The starting design is an 84-residue minibinder, modelled with its strands and loops lying against the strands of a GNAT family N-acetyltransferase from Aerococcaceae and reaching toward nearby helices.

Target sequence: MLIRSKNKNEKIVLGLLSYTYDDNVKSEVLKELLETYRNDDKREIYLYKDEASGNYVGVMAVEHNQSSVTKNEEELSIHDNIMIQRVAVIPSFRNEGIGYGLYSDLRELYPDATIIGTTTNETVDLVSKWAQQYNDEHEND

Starting binder: GFDFIEKLNLSEKQKEVLAKKVEKLIEKVKKERPEIKDFTDILVQKIKSKETYLQATGVTEDGDRIPGALIMEFDKEDLDEEEN

The two are predicted to dock like this:
Amino acid sequence: MLIRSKNKNEKIVLGLLSYTYDDNVKSEVLKELLETYRNDDKREIYLYKDEASGNYVGVMAVEHNQSSVTKNEEELSIHDNIMIQRVAVIPSFRNEGIGYGLYSDLRELYPDATIIGTTTNETVDLVSKWAQQYNDEHEND
Amino acid sequence: GFDFIEKLNLSEKQKEVLAKKVEKLIEKVKKERPEIKDFTDILVQKIKSKETYLQATGVTEDGDRIPGALIMEFDKEDLDEEEN
């Protein structure tokens, strides 16, 4: 279950964000990262709560943006997009579809937004895979 | 050509039309926003209202990223028509 992170979950969020780094990361780096998200109205951090255990087992950091979109080369409208900048699942819960669960819940929360990854944090391939899986599962909706 | 277009479930004629539309949009965006030198993070996504979007992140000469700097909505029907 996707839950918006707020100030009261700082320790949990920092712990989960540490899994987005390949190596051990200093707590000062994690705190600076978290402050970047807390101080920007366009940025949010979501937690994934495992209902059976009641524990937070995943994290997803996103940036919300708006773009002018063209159709038939002439029309312009405003379109919402969401960039998934970081995603992690605690090791003991990996391969249980929680990463896709985070993505799927985000699609349901923002059904008219596009959701993209970024090469900066290597989320492009994950988001592309999850988008295909979501479309396959919802083909008949 | 555009490698991401080749992966789409479209006819060869539809892919050609889409490629021309994408090229045209790239030129428009670069003219309007000359600080953008390249595009990355390309995505084609069908949203829940069933509209299909092609989207890319713009990259400036300084390396800044602009999500959605290139974005268009299209239908398969728009790709069956020959561009003049």
């Amino acid at each position: 279950m996707l839950i918006r992170s707020k100030n009261k979950n700082e320790k949990i969020v920092l712990g989960l964000l540490s899994y987005t780094y390949d190596d051990n990361v200093k707590s000062e780096v994690l705190k600076e990262l978290l402050e970047t998200y807390r101080n920007d109205d366009k940025r949010e951090i979501y937690l994934y709560k495992d209902e059976a255990s009641g524990n937070y087992v995943g994290v997803m950091a996103v940036e919300h943006n708006q773009s002018s979109v063209t159709k038939n080369e002439e029309e312009l409208s405003i379109h919402d997009n969401i960039m998934i900048q970081r995603v992690a699942v605690i090791p003991s819960f990996r391969n249980e579809g929680i990463g896709y669960g985070l993505y799927s819940d985000l699609r349901e929360l923002y059904p008219d937004a596009t959701i993209i990854g970024t090469t900066t944090n290597e989320t492009v391939d994950l988001v592309s895979k999850w988008a295909q899986q979501y479309n396959d599962e919802h083909e008949n909706d | 050509g555009f490698d991401f277009i080749e992966k789409l479930n479209l006819s060869e004629k539809q892919k050609e039309v889409l490629a021309k539309k994408v090229e045209k949009l790239i030129e428009k965006v670069k003219k309007e926003r000359p600080e953008i030198k390249d595009f990355t993070d390309i995505l084609v996504q069908k949203i829940k209202s069933k509209e299909t979007y092609l989207q890319a992140t713009g990259v400036t000469e300084d390396g800044d990223r602009i999500p959605g700097a290139l974005i268009m909505e299209f239908d398969k029907e728009d790709l069956d028509e020959e561009e003049n």

The binder's Tyr53 rests on the target's Val69, His79 and Thr114. Its Lys48 and Glu73 form backbone hydrogen bonds with target Pro111 and Thr70, respectively. Below, residues belong to the binder unless marked as the target's.

Every structure here, like every gain, loss or tie, is estimated by computation rather than measured. Each mutant is built on, and compared with, the best design so far, called the incumbent.

## Mutant 1: D41H/D75N

Would D41H/D75N cost the binder some of its binding? No, predicted binding is about the same, and the starting design remains the incumbent.

Loop residue 41 keeps target Val124 but trades contacts with target Thr118 and Thr119 for a hydrogen bond to target Asp125. Neutral Asn75 gives up a salt bridge to target Lys71. Gains and losses may cancel.

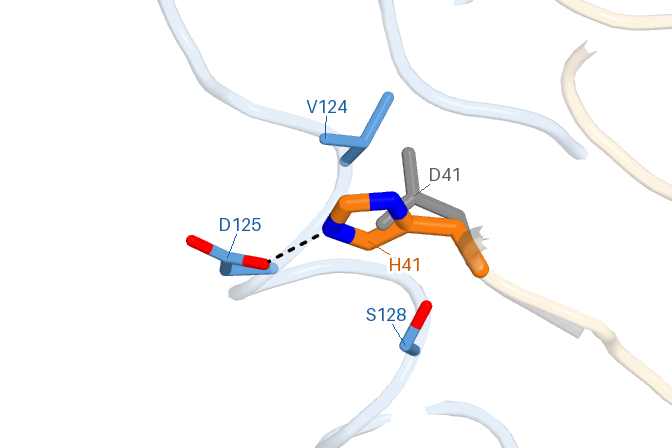
D41H, with the old binder laid onto the new pose, shows the old side chain in gray, the new in orange, and target Val124, Asp125 and Ser128 in blue. Dashes in these pictures mark polar contacts in a single prediction; some don't hold up in repeat predictions, and the text doesn't count them.

## Mutant 2: I47T/E73Q

With I47T/E73Q, is binding tightened or loosened? Tightened, the predictions suggest, and both mutations carry forward.

In strand 2, Thr47 leaves target Thr114 but stays against target Asp112, which may prefer a polar neighbor. In strand 5, Gln73 loses the salt bridge to target Lys71 while keeping its packing and backbone bond. Ser49 gains hydrogen bonds to the backbone of target Pro111. Neither mutation can be credited alone.

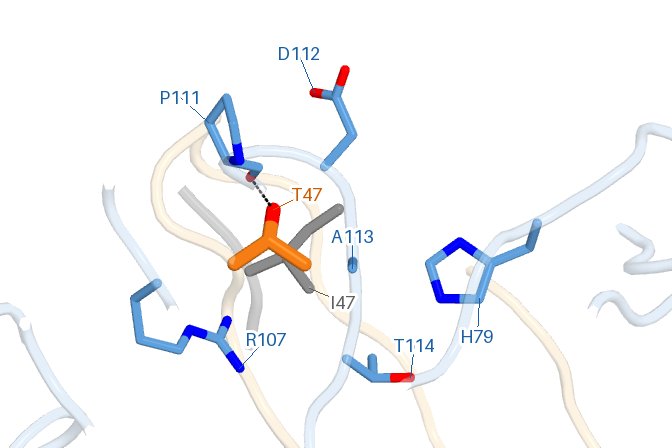
I47T is shown near target Pro111, Asp112 and Thr114.

## Mutant 3: Y53T

Is Y53T an improvement or a regression over the incumbent? A large regression in predicted binding.

Tyr53, in strand 3, covers target Val69, His79 and Thr114 and hydrogen-bonds to that histidine. With threonine, the binder has no reliable placement. The short side chain probably cannot span the surface that the ring covers.

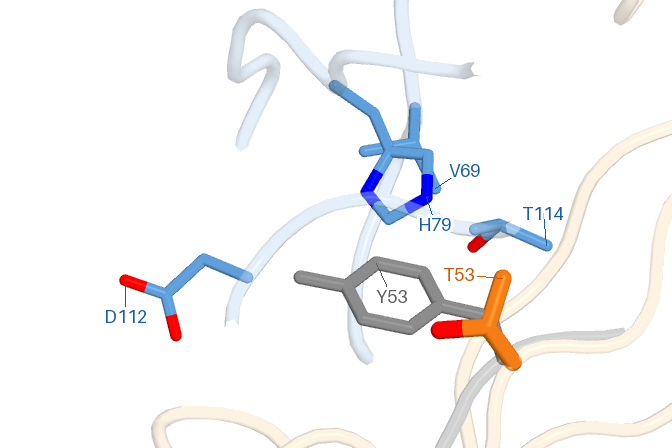
Y53T is shown with target Val69, His79 and Thr114.

## Mutant 4: K21I/S49A

Is it true that K21I/S49A would sacrifice some binding? Yes, predicted binding falls, and the pair is dropped.

Position 21, in helix 2, has no lasting target contact either way. In the loop, Ala49 loses serine's hydrogen bonds to target Pro111 and only grazes target Asp112. The missing hydroxyl is the likelier cause, though it is not tested alone.

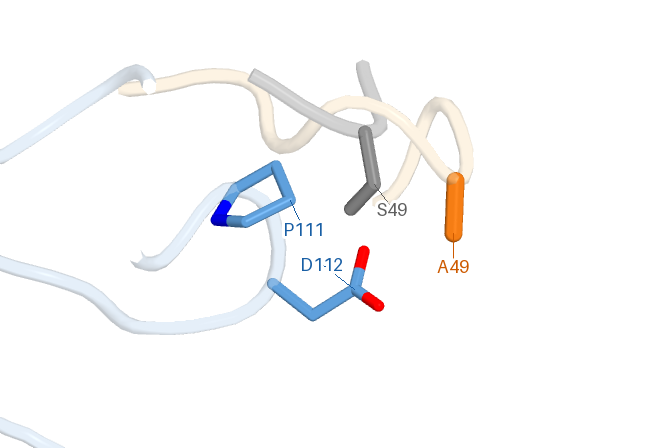
S49A is shown beside target Pro111 and Asp112.

## Mutant 5: K24R/L25E

Does K24R/L25E tighten or loosen binding? It loosens modelled binding, so the incumbent stays.

In helix 2, Arg24 preserves the salt bridge to target Glu73 but not lysine's packing. Glu25 hydrogen-bonds to target Thr70, which leucine only brushed. Farther away, Ser49 loses its bonds to target Pro111, perhaps outweighing that gain.

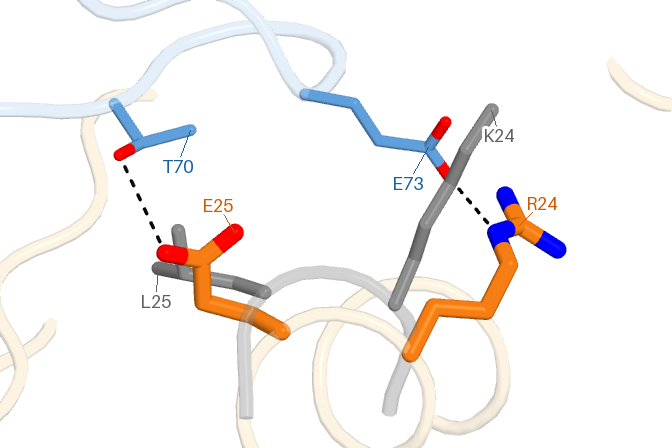
K24R/L25E is shown with target Thr70 and Glu73.

## Mutant 6: K46R/K50S

Is K46R/K50S a step forward or back? A long step back in computed binding, and it is discarded.

In strand 2, Arg46 keeps the backbone bond to target Arg107 and reaches target His138, but loses the bond to target Asn135. Ser50, in strand 3, lacks lysine's packing against target Asp141. The intervening loop also sheds contacts with target Glu108 and Pro111, suggesting that the whole segment is disturbed.

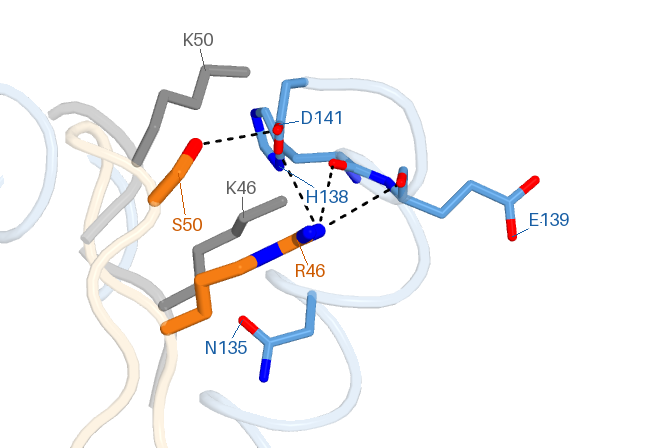
K46R/K50S is shown near target Asn135, His138 and Asp141.

## Mutant 7: D41R/K46L

Would D41R/K46L weaken the binder's hold? Yes, predicted binding drops sharply, and neither mutation is kept.

In the incumbent, Asp41 lies against target Val124, and the backbone of Lys46 bonds to target Arg107 and Asn135. The mutant cannot be placed with confidence, so contacts cannot show whether the charge reversal or the hydrophobic leucine is responsible.

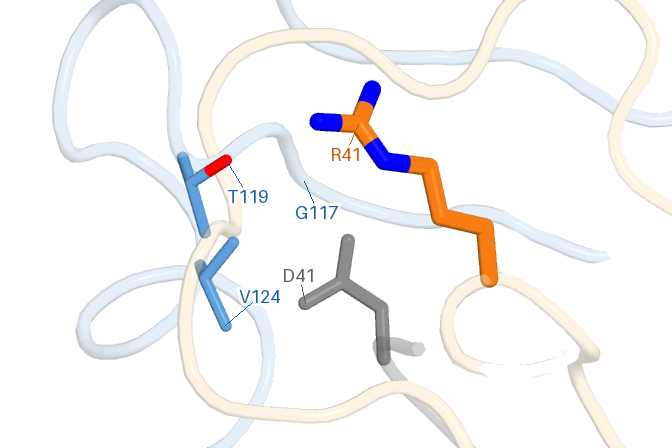
D41R, laid onto the earlier design's pose, is shown with target Gly117, Thr119 and Val124.

## Mutant 8: L25F/Y53Q

With L25F/Y53Q, is binding tighter or looser? Much looser, as modelled, and the incumbent stands.

No dependable bound arrangement emerges. Leu25 hardly meets target Thr70, whereas Tyr53 packs broadly on the target's strands. Given the result of Y53T, losing tyrosine is the probable cause, although Phe25 may contribute.

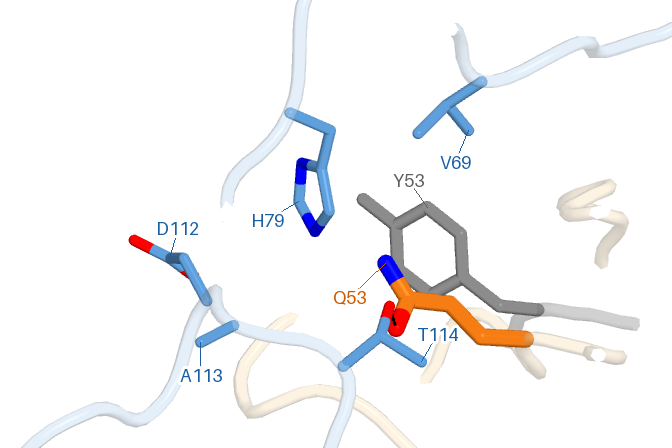
Y53Q is shown with target Val69, His79 and Thr114.

## Mutant 9: P67L

Does P67L improve on the incumbent or fall behind? It falls behind in predicted binding, so proline stays.

Leu67 retains this loop's packing against target Asn65 and Met83, adds target Asn81, and makes a backbone bond to target Asn65. Yet Ser49 loses its bonds to target Pro111, and Lys50 leaves target Asp141. Proline's rigidity may help position the wider interface.

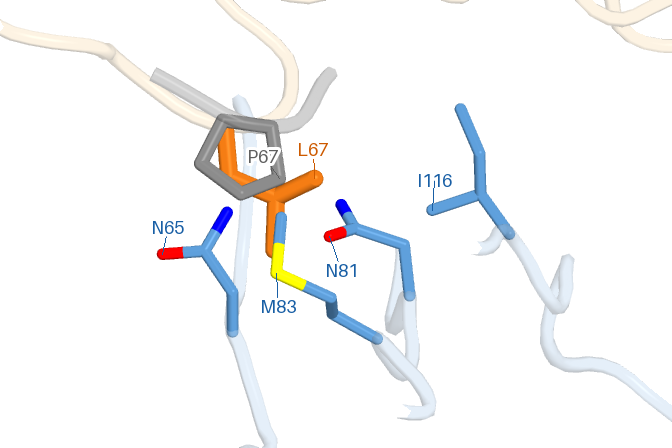
P67L is shown among target Asn65, Asn81 and Met83.

## Mutant 10: G68N

Is it true that G68N would cost some binding? No, it gains predicted binding and becomes the incumbent.

Gly68 offers a backbone hydrogen bond to target Ser67, while Asn68 bonds to target Asn81 instead. Amides can both donate and accept hydrogen bonds, so this pairing plausibly repays the contacts lost at Gln55, Arg65 and Pro67.

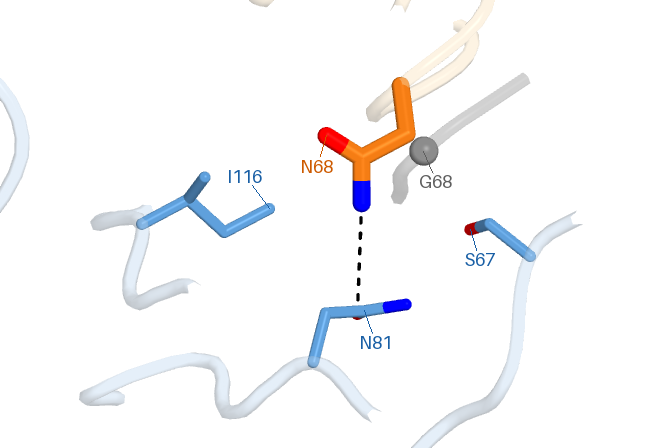
G68N is shown with target Ser67, Asn81 and Ile116.

## Mutant 11: K48R/S49W

Does K48R/S49W strengthen or loosen binding? It loosens computed binding greatly and is set aside.

Lys48 forms a salt bridge with target Glu108, and both original residues bond to the backbone of target Pro111. The mutant finds no convincing position on the target. Tryptophan may be too bulky for this close approach, but Arg48 could share the blame.

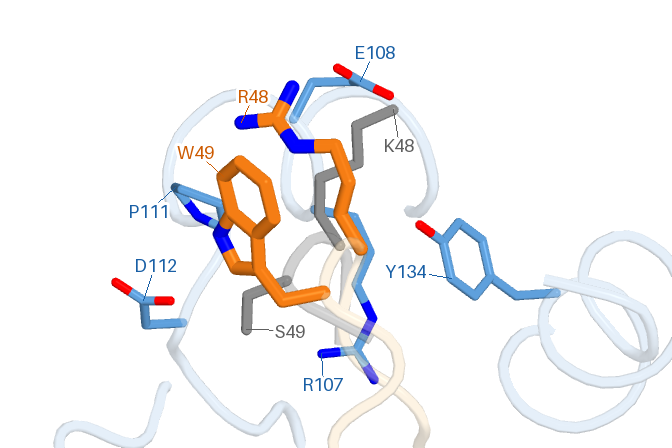
K48R/S49W, laid onto the earlier design's pose, is shown with target Glu108, Pro111 and Asp112.

## Mutant 12: Q55H

Is Q55H an improvement or a regression? A regression in predicted binding, so glutamine remains.

In strand 3, His55 keeps the hydrogen bond to target Thr114 and adds packing against target Ile116. However, Gln45 loses its bond to target Arg107, and Lys46 its bonds to target Asn135 and His138. Accommodating the stiffer ring may shift strand 2.

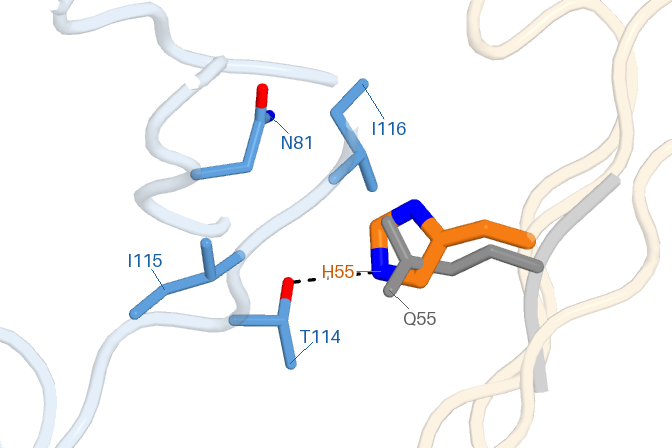
Q55H is shown near target Asn81, Thr114 and Ile116.

## Mutant 13: I5L/E51K

Would I5L/E51K give up some binding? No, modelled binding improves, and this mutant takes over as incumbent.

Position 5, in helix 1, makes no steady target contact before or after. In strand 3, Lys51 just brushes target Asp112, where a positive charge should suit better than a negative one. Lys7 gains packing on target Gln132, and Ser49 on target Asp112, while Tyr53 loses its hydrogen bond to target His79. These contacts do not settle which mutation helps.

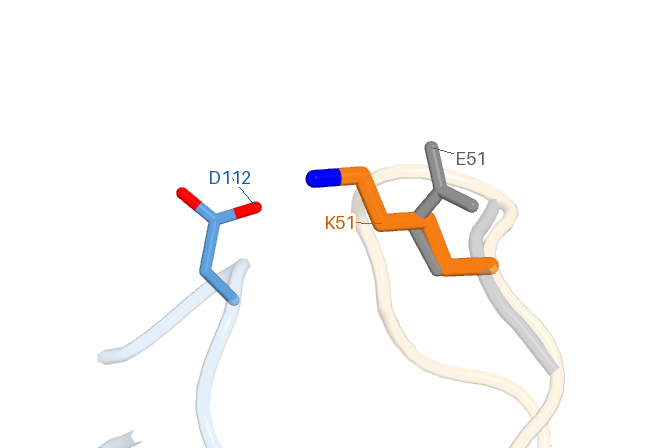
E51K is shown beside target Asp112.

## Mutant 14: S49R/Q73T

With S49R/Q73T, is binding tightened or loosened? Loosened, by prediction, and the pair is left behind.

Arg49 keeps the backbone bond to target Pro111 and gains a salt bridge to target Asp112, but loses serine's side-chain bond. Thr73 keeps the bond to target Thr70 and adds packing on target Val69. The lost hydroxyl, or Lys46's lost packing on target Asn135, may matter more than these additions.

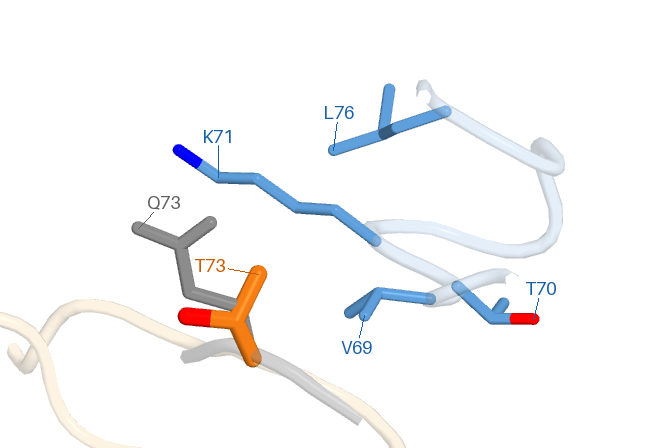
Q73T is shown with target Val69, Thr70 and Lys71.

## Mutant 15: N9R/K50A

Is N9R/K50A better or worse than the incumbent? Neither: predicted binding is on par, and the incumbent stays.

Loop residue Arg9 still lies against target Glu139, without asparagine's hydrogen bond. Ala50 still touches target Asp141, suggesting that this contact does not require lysine's charge.

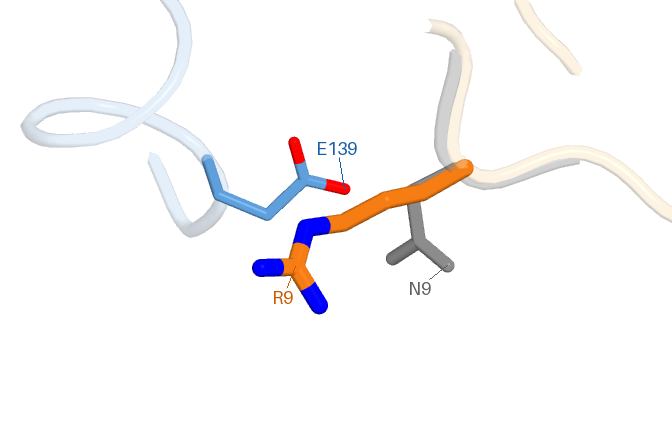
N9R is shown beside target Glu139.

## Mutant 16: Y53H/P67F

Would Y53H/P67F cost the binder some binding? Yes, the predicted loss is large, and both mutations are dropped.

Tyr53 normally covers target Val69, His79 and Thr114, and Pro67 meets target Met83, but this mutant has no trustworthy placement. Both positions have already suffered from single substitutions, so either the smaller histidine or the bulkier phenylalanine could be responsible.

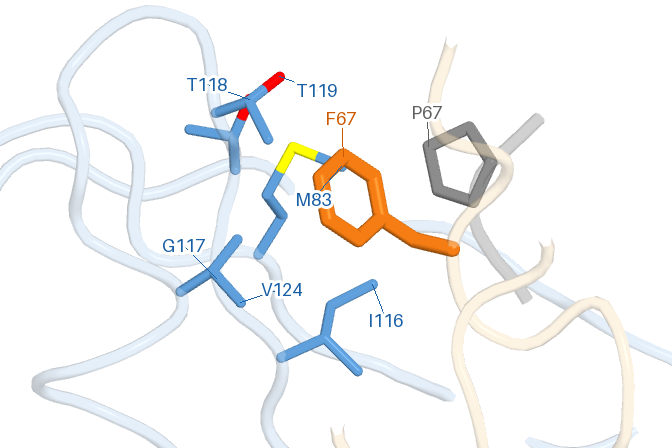
P67F is shown near target Met83, Ile116 and Thr119.

## Mutant 17: S49L/R65M

Does S49L/R65M tighten or loosen binding? It loosens computed binding and is not kept.

Leu49 lies against target Pro111 and Asp112 without serine's hydrogen bonds. In strand 4, Met65 loses arginine's contact with target Thr119. A new salt bridge from Lys51 to target Asp112 apparently cannot compensate.

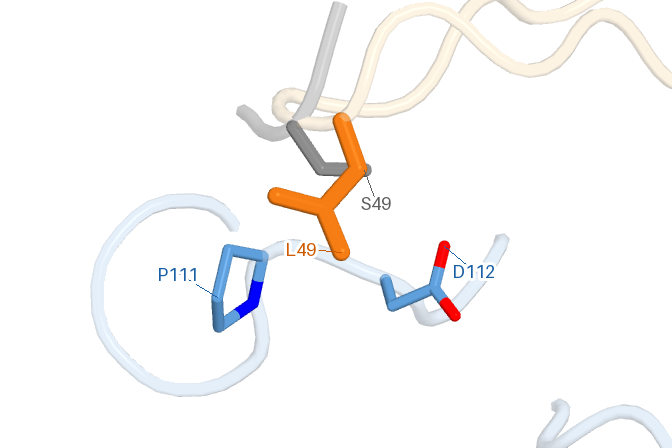
S49L is shown with target Pro111 and Asp112.

## What the target wants

The best design overall is mutant 13, which carries I5L/I47T/E51K/G68N/E73Q. Its predicted binding is far better than the starting design's, and its interface is modelled with confidence.

Final binder: GFDFLEKLNLSEKQKEVLAKKVEKLIEKVKKERPEIKDFTDILVQKTKSKKTYLQATGVTEDGDRIPNALIMQFDKEDLDEEEN

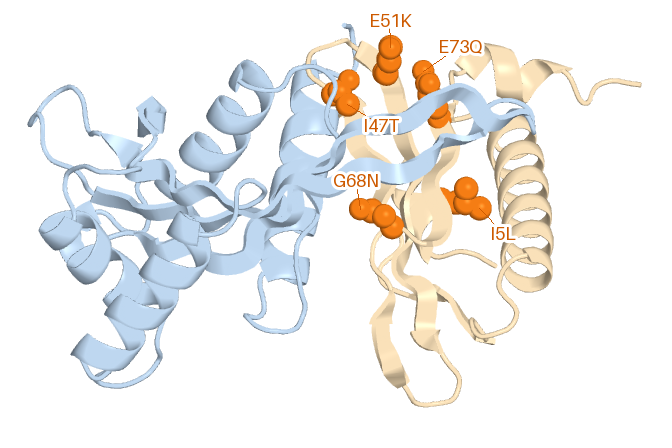
The final complex shows the target in pale blue, the binder in pale orange, and side chains that differ from the start as orange spheres.

The predictions favor tyrosine at 53, spread over target Val69, His79 and Thr114, and a small hydrogen-bonding serine at 49, against target Pro111 and Asp112. Every mutant replacing either fares worse, although Ser49 is never changed alone. Backbone bonds from positions 46, 48 and 73 appear to anchor the rest.

Single mutations support asparagine at 68 for target Asn81, flexible glutamine over histidine at 55, and rigid proline over leucine at 67. Thr47 with Gln73, and Leu5 with Lys51, are supported only as pairs.

The predictions argue against shrinking residue 53, putting bulky or nonpolar groups at 49 and, less certainly, replacing Lys46. They also disfavor gaining a local contact at the expense of the hydrogen bonds made by residues 45 to 49.